Designing an antibody Fv against a Bacillaceae F5/8 type C domain-containing protein

The target is an F5/8 type C domain-containing protein from Bacillaceae, possibly just one domain of it, with this sequence: MGPATVDEDFESGTKGAYSAGNVSLSSGSWYFDNALLGNLSSDKKNGIQSARVRSYGTLTMKFDVNGAKSVQVSHANFGTDTGASWQLQMSTNGGTSWTNVGSSNTSGSALAVKTFTLNLTSPVRFRIVVSGTSGKRLNFDDILISN

The starting binder is an antibody Fv, made of heavy and light variable domains: VH: EVQLVQSGAEVKKPGASVKVSCKASGYTFTVYSMYWVRQAPGQGLEWIGEIYPGEGETNFNEKFKSRATLTVDTSTSTAYLELSSLRSEDTAVYYCARGVAGDYWGQGTLVTVSS VL: DIQMTQSPSSLSASVGDRVTITCKASQNINKNLAWFQQKPGKAPKGLIRSASTLLSGVPSRFSGSGSGTDFTLTISSLQPEDFATYYCQQYYSIPLTFGQGTKVEIK

The two are predicted to dock like this:
Amino acid sequence: MGPATVDEDFESGTKGAYSAGNVSLSSGSWYFDNALLGNLSSDKKNGIQSARVRSYGTLTMKFDVNGAKSVQVSHANFGTDTGASWQLQMSTNGGTSWTNVGSSNTSGSALAVKTFTLNLTSPVRFRIVVSGTSGKRLNFDDILISN
Amino acid sequence: EVQLVQSGAEVKKPGASVKVSCKASGYTFTVYSMYWVRQAPGQGLEWIGEIYPGEGETNFNEKFKSRATLTVDTSTSTAYLELSSLRSEDTAVYYCARGVAGDYWGQGTLVTVSS
Amino acid sequence: DIQMTQSPSSLSASVGDRVTITCKASQNINKNLAWFQQKPGKAPKGLIRSASTLLSGVPSRFSGSGSGTDFTLTISSLQPEDFATYYCQQYYSIPLTFGQGTKVEIK
Repeated sequence: MGPATVDEDFESGTKGAYSAGNVSLSSGSWYFDNALLGNLSSDKKNGIQSARVRSYGTLTMKFDVNGAKSVQVSHANFGTDTGASWQLQMSTNGGTSWTNVGSSNTSGSALAVKTFTLNLTSPVRFRIVVSGTSGKRLNFDDILISN
Repeated sequence: EVQLVQSGAEVKKPGASVKVSCKASGYTFTVYSMYWVRQAPGQGLEWIGEIYPGEGETNFNEKFKSRATLTVDTSTSTAYLELSSLRSEDTAVYYCARGVAGDYWGQGTLVTVSS
Repeated sequence: DIQMTQSPSSLSASVGDRVTITCKASQNINKNLAWFQQKPGKAPKGLIRSASTLLSGVPSRFSGSGSGTDFTLTISSLQPEDFATYYCQQYYSIPLTFGQGTKVEIK
């Protein structure tokens, strides 16, 4: 396992509204749809903020990495929300189409790490898609991609 | 430069309400939460609640939840704390501060509640 | 509610001394802790976030450490402008809570 090619802690950008838009972060540009950078005490986070995504929202890399063997995602329910779930997806064609990585996931009340083991040697990008009960929110932090 | 400038001192009678303003400048108002604390004379700091101005989401200390209202006016980059049903125990300096970790503070607003 | 207990409540020190203030949380708060300085008649001033991250403009003689329940603020060489009351604050859970304060006085 090589060093991380993406190590995104969501601390270097700002986005205050759920309306869709790109955010320049330390790893690159990310598209936030129905998502923001939350810095309330009810946002679960390592640092002062994390990505908050509402059901039917997405958090999408706008850049490729050259291969991937591991993706780690820290995740939790926002506040006391329950009923949202999330799916990691990947694209090998620059975001034109997306396929699932593993199964859908639920979250708990504290940040936990989900690890996805992969064997990708070609350019790839990832997104997180949130679904489940309308209006429910998840926090995502510390996205680590290693090759 | 980040600045938080609060409204001036208030003198109130028991049972009245007070509304303290906090005007922010030097940063994008809607992307940082803001919290309110108070400090009674000779006492420590007591957190009242917080607001995320972009979406208007709030959280409160249960002690204040029935009497405190947090609002924002994003067109003027101003946050407001309203505290109702004032008691003499509410005499304190009221502060706004930016973010969960309070990286910038307003100058404080003295609210005196006396009969 | 998470209680934050500071030690000592007050201390006397001379310019140039190394000063250590501790803050203990009643439960695990990871590194979700901030430190503040307050001088009489003034608003608090942020020093440290995330237990150890120095805020912009804060002199490097200030440092913070710890995680979980036990945290320390250190002033490596006390200066005349550092005589103040210091507070810790957790931001792990609602309500956000502060320590009772540590007053640092001239010996």

The site consists mostly of target loops, including Glu11, Thr14 to Tyr18 and much of the stretch from Asn39 to Ile48, while strands supply Leu36, Arg52 and Arg137. Binder residues are always labelled heavy or light, and numbering runs sequentially along each chain rather than following an antibody scheme. All structures and outcomes here are computed, and none is measured in an experiment. Each trial is compared with the reference, the best design up to that point.

Trial 1. The first change is light Y92N, in CDR-L3, where the tyrosine only grazes target Ser41. The variant is predicted to bind about as well as the starting design, which remains the reference. Asparagine makes the same faint contact, suggesting that the aromatic ring contributes little here.

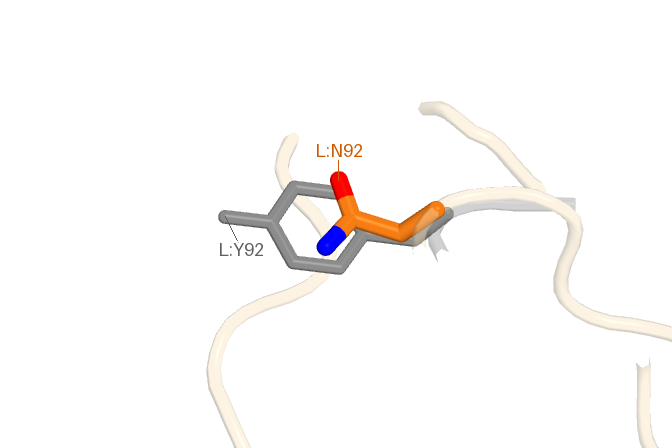
Light Y92N, with the old side chain in gray and the new one in orange; target residues, blue in these close-ups, are too distant to appear here. The close-ups each come from a single predicted structure, whose polar contacts are dashed; only those that persist from model to model count as bonds in the text.

Trial 2. Light R49M alters a framework arginine that forms a salt bridge with target Glu11 and rests against target Ile48. This design is predicted to bind worse and is set aside. Methionine preserves the Ile48 contact but has no charge to offer Glu11, which is the likely cost. Heavy Tyr52 also loses its contacts with target Lys15 and Gly16. A new salt bridge from heavy Glu57 to target Arg137 and new packing of light Tyr91 on target Gly47 do not compensate.

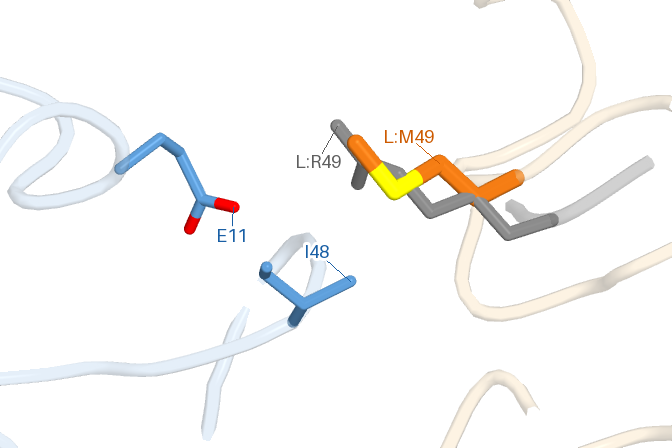
Light R49M, shown with target Glu11 and Ile48.

Trial 3. In CDR-H1, heavy T30N replaces a threonine that brushes target Gly16. The result is predicted to bind worse, so threonine stays. Asparagine brushes Gly16 in the same way, and the contacts do not explain the difference.

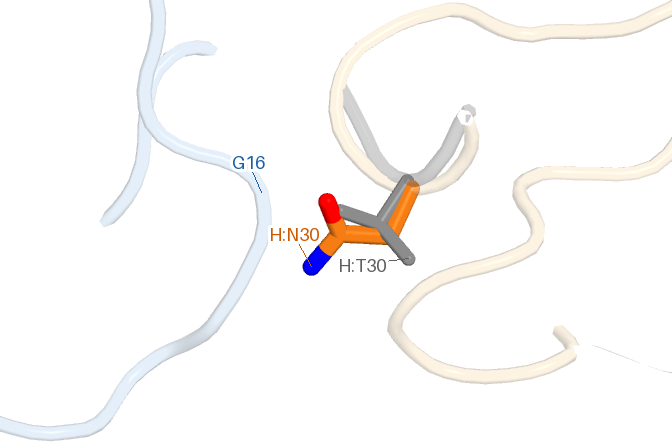
Heavy T30N beside target Gly16.

Trial 4. Heavy V100D falls in CDR-H3, where valine lies against target Leu40 and Ser41. The variant is predicted to bind far worse, and the reference is unchanged. No reliable binding arrangement emerges, so new contacts cannot be assigned. A reasonable inference is that aspartate must give up water to sit beside a leucine, a costly move for a charged group.

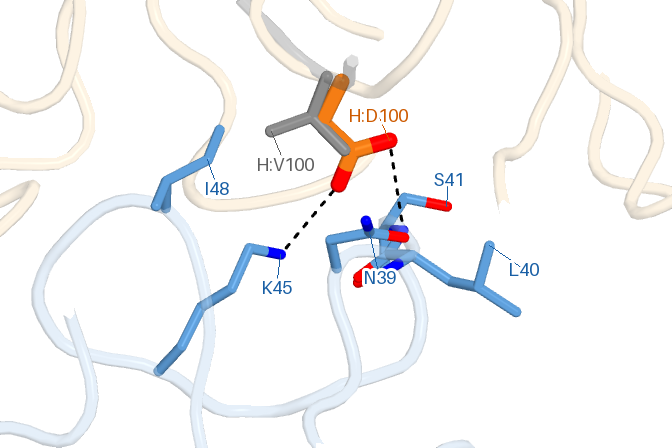
Heavy V100D among target Asn39, Leu40, Ser41, Lys45 and Ile48.

Trial 5. Light N30L changes a CDR-L1 asparagine that has no consistent contact with the target. The leucine version is predicted to bind better and becomes the reference. The new side chain settles against target Asn46, probably adding buried surface at no cost to existing interactions. Even a polar target residue can provide a surface for nonpolar packing.

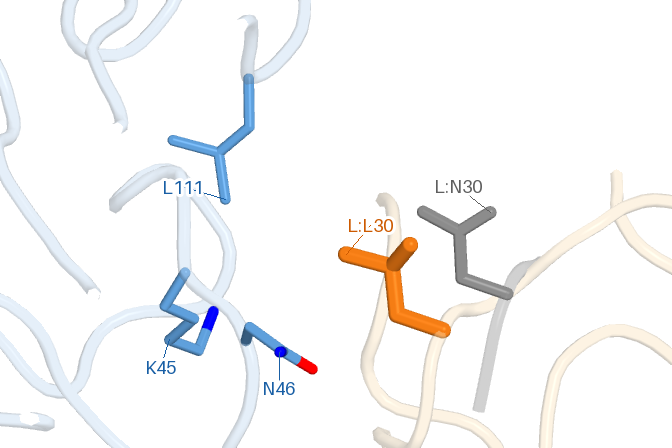
Light N30L near target Lys45, Asn46 and Leu111.

Trial 6. Heavy V31I and heavy S33T are made together in CDR-H1. Heavy Val31 touches target Thr14 and hydrogen-bonds through its backbone to target Asn39, while heavy Ser33 bonds to Asn39 through both backbone and side chain. The pair is predicted to bind worse, and neither change is kept. Isoleucine adds contact with target Gly16 and threonine with target Leu40, but the hydrogen bond from the backbone of heavy position 33 disappears. Heavy Glu50 loses its packing on Leu40, and heavy Tyr52 gives up target Leu36 and Leu37 while gaining a bond to the Gly16 backbone. The extra bulk may disturb a close fit, though neither change can be blamed individually.

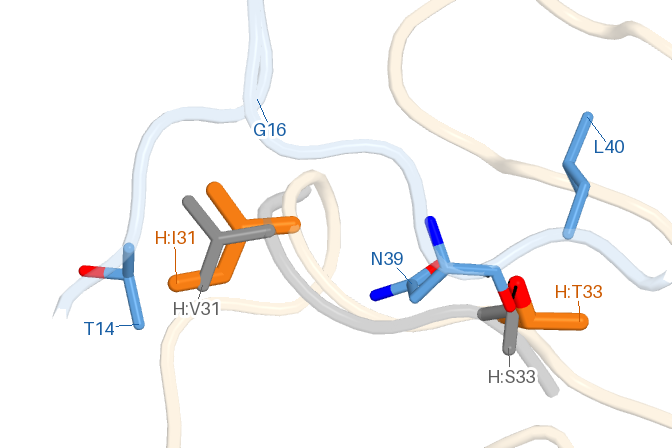
Heavy V31I and S33T with target Thr14, Gly16, Asn39 and Leu40.

Trial 7. Light L96Y replaces a CDR-L3 leucine that, in the current reference, makes only slight contact with target Ser41. This variant is predicted to bind far worse and is dropped. Tyrosine presses more fully on Ser41, and new polar contacts appear, from heavy Asn59 to Ser41, light Lys31 to target Asp9, and light Ser50 to target Glu11. However, heavy Val31 leaves target Thr14, heavy Ser33 loses its backbone bond to target Asn39, and heavy Tyr52 leaves target Leu36. Such scattered effects suggest that the large ring shifts the whole Fv into a poorer fit.

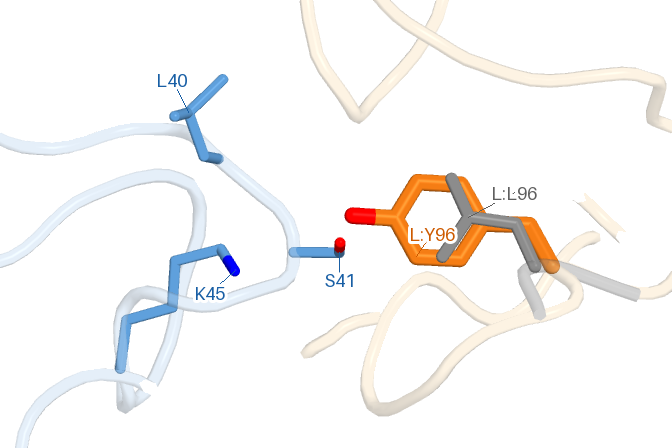
Light L96Y beside target Leu40, Ser41 and Lys45.

Trial 8. Light Y92N returns, now with light S93G. The tyrosine skims target Ser41 and Ala110, and the serine has no lasting target contact. Together the changes are predicted to bind better, and both enter the reference. Asparagine lightly touches Ser41 and target Lys45, and glycine makes no steady contact, but the backbone of neighbouring light Tyr91 gains a hydrogen bond to Lys45. Glycine's flexibility may let CDR-L3 reach this position. Y92N alone made little difference in an earlier reference, but S93G is never tested alone, so the credit belongs to the pair.

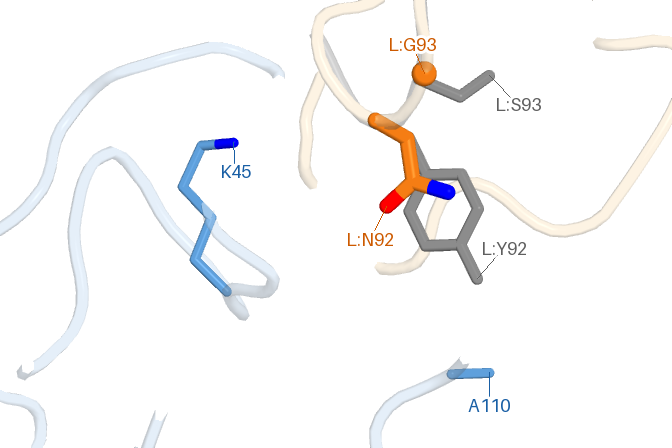
Light Y92N and S93G with target Lys45 and Ala110.

Trial 9. Light L30F revisits the leucine resting on target Asn46. With phenylalanine the design is predicted to bind worse, so leucine stays. The ring contacts target Leu111 instead of Asn46. Of the residues tried here, only leucine packs against Asn46, which suggests that shape matters more than hydrophobic bulk.

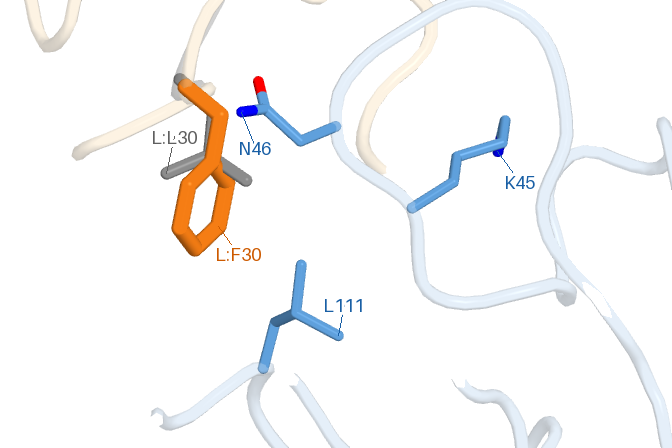
Light L30F near target Lys45, Asn46 and Leu111.

Trial 10. Heavy Y32P replaces a CDR-H1 tyrosine that leans on target Thr14. The proline variant is predicted to bind far worse and is not carried forward. Proline loses Thr14 and only just reaches target Asn39. Next door, heavy Ser33 loses hydrogen bonds to Asn39, while heavy Tyr52 exchanges packing on target Leu36 for a bond to the backbone of target Gly16. Proline restricts backbone geometry, so it probably distorts the loop as well as removing the aromatic contact.

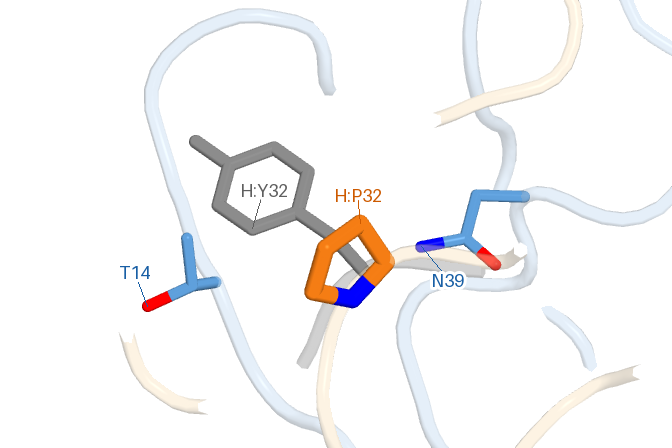
Heavy Y32P with target Thr14 and Asn39.

Trial 11. Heavy G54K in CDR-H2 is combined with light N32F in CDR-L1. The glycine makes marginal contact with target Gly16, and the asparagine hydrogen-bonds to the backbone of target Lys45 and Gly47. The combination is predicted to bind far worse, leaving the reference as it is. The modelling does not settle on a dependable complex. Phenylalanine cannot supply asparagine's side-chain hydrogen bonds, and lysine may strain or crowd a loop position suited to glycine. Either change, or both, could be responsible.

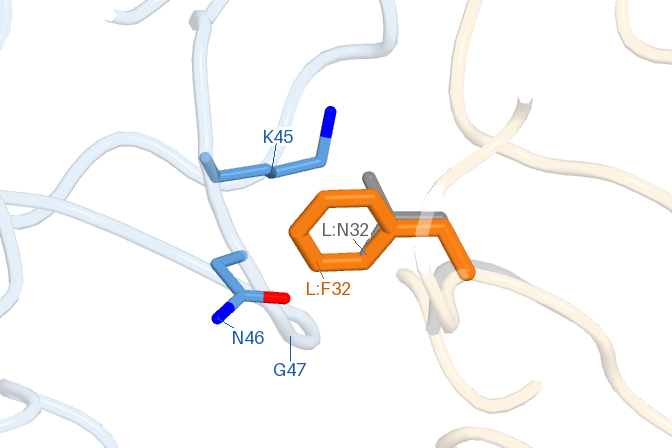
Light N32F, overlaid on the reference's pose, with target Lys45, Asn46 and Gly47.

Trial 12. Heavy I51W changes a CDR-H2 isoleucine that scarcely reaches target Leu40. The design is predicted to bind worse, and isoleucine is retained. Tryptophan finds no stable target contact, while heavy Ser33 loses a hydrogen bond to target Asn39, heavy Tyr52 loses target Leu36, and heavy Val100 loses target Lys45. The effect appears indirect, with the large ring perhaps displacing the loops around it.

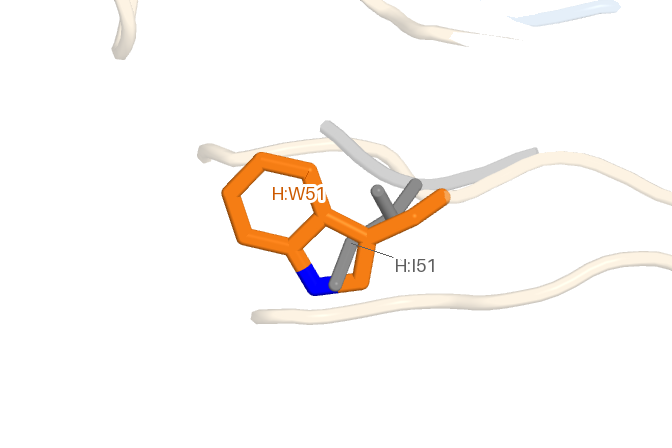
Heavy I51W, with no target residue near enough to be drawn.

Trial 13. Light I94Q alters a CDR-L3 isoleucine that sits against target Ser41 and Ser42. The variant is predicted to bind about equally well, and the reference keeps isoleucine. Glutamine replaces the packing with a hydrogen bond to Ser41. Beside these small polar residues, the two kinds of interaction seem to be of similar value.

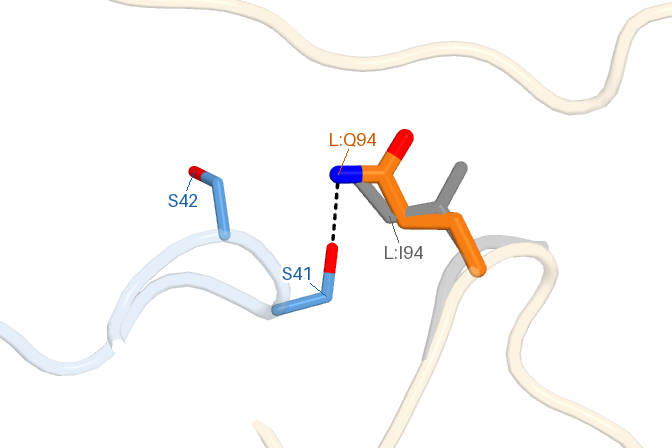
Light I94Q next to target Ser41 and Ser42.

Trial 14. Heavy Y52E replaces a well-connected CDR-H2 tyrosine, which hydrogen-bonds to the backbone of target Lys15 and Leu37 and lies against target Gly16, Leu36, Asn39 and Leu40. The glutamate design is predicted to bind better and takes over as the reference. Of the old contacts it keeps only Leu40, but it forms a salt bridge with target Arg52, which heavy Glu57 releases. Heavy Glu57 now packs on target Phe78, and heavy Glu55 gains a bond to the backbone of target Tyr18. This rearrangement of the acidic loop probably outweighs both the lost ring and the like charge of nearby target Asp43.

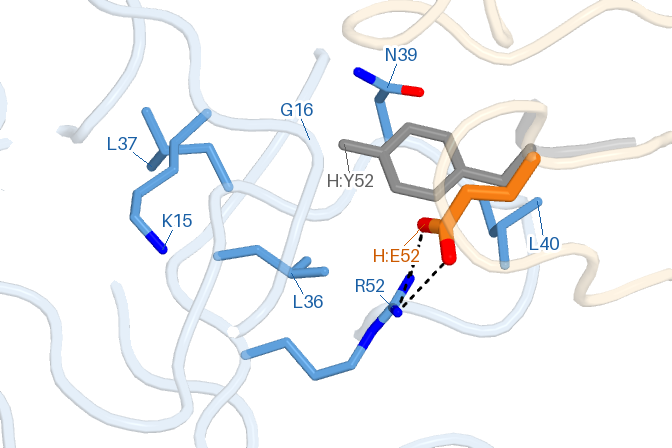
Heavy Y52E amid target Lys15, Gly16, Leu36, Leu37, Asn39, Leu40 and Arg52.

Trial 15. Heavy E50I in CDR-H2 accompanies light Y91M in CDR-L3. The glutamate contacts target Leu40 and Ser41 and hydrogen-bonds to both the backbone and side chain of Ser41. The tyrosine rests on target Ile48, with its backbone bonded to target Lys45. This pair is predicted to bind far worse and is discarded. No trustworthy placement on the target is found. Isoleucine cannot reproduce the glutamate's hydrogen bonds, and methionine may fit Ile48 less well than a flat ring, but these effects cannot be separated.

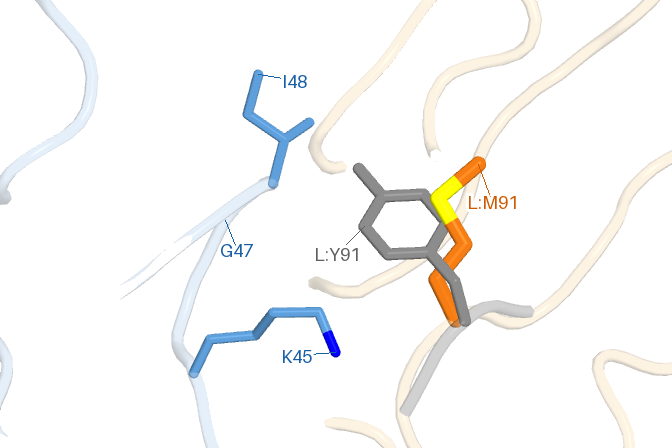
Light Y91M, superposed on the reference's pose, with target Lys45, Gly47 and Ile48.

The best design overall comes from trial 14 and carries heavy Y52E with light N30L, Y92N and S93G. It is predicted to bind far better than the starting Fv, and its interface is modelled with confidence. Its sequence is: VH: EVQLVQSGAEVKKPGASVKVSCKASGYTFTVYSMYWVRQAPGQGLEWIGEIEPGEGETNFNEKFKSRATLTVDTSTSTAYLELSSLRSEDTAVYYCARGVAGDYWGQGTLVTVSS VL: DIQMTQSPSSLSASVGDRVTITCKASQNILKNLAWFQQKPGKAPKGLIRSASTLLSGVPSRFSGSGSGTDFTLTISSLQPEDFATYYCQQYNGIPLTFGQGTKVEIK

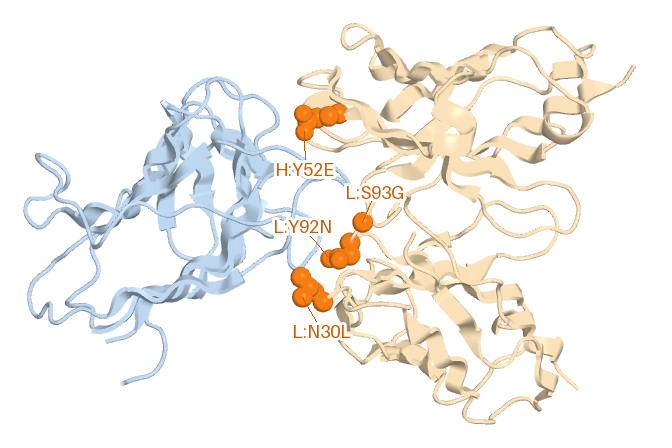
The final complex, with the target in pale blue, the binder in pale orange and the side chains that differ from the start as orange spheres.

For this target, the predictions favor a close polar fit around Asn39 to Ser42. Heavy Ser33 and the backbone of heavy Val31 hold target Asn39, heavy Glu50 bonds to target Ser41, and heavy Asn59 bonds to target Ser42. Beside them, heavy position 100 is best left as a small nonpolar residue, here a valine against target Leu40, Lys45 and Ile48, and heavy Tyr32 covers target Thr14.

They also favor complementary charges, with heavy Glu52 at target Arg52, heavy Glu57 at target Arg137, and light Arg49 at target Glu11. Along the target's Lys45 to Ile48 loop, the preferred design uses light Leu30 for packing, light Asn32 for hydrogen bonds and light Tyr91 for both, with light Asn92 and Gly93 alongside. Light position 94 accepts either isoleucine or glutamine.

The predictions argue against aspartate at heavy 100, proline at heavy 32, loss of the charge at light 49, and large rings at heavy 51, light 30 or light 96. They also disfavor enlarging heavy 31 and 33 together, and caution against replacing the hydrogen-bonding heavy Glu50 or light Asn32 with nonpolar residues, although each of those replacements is tested only as part of a pair.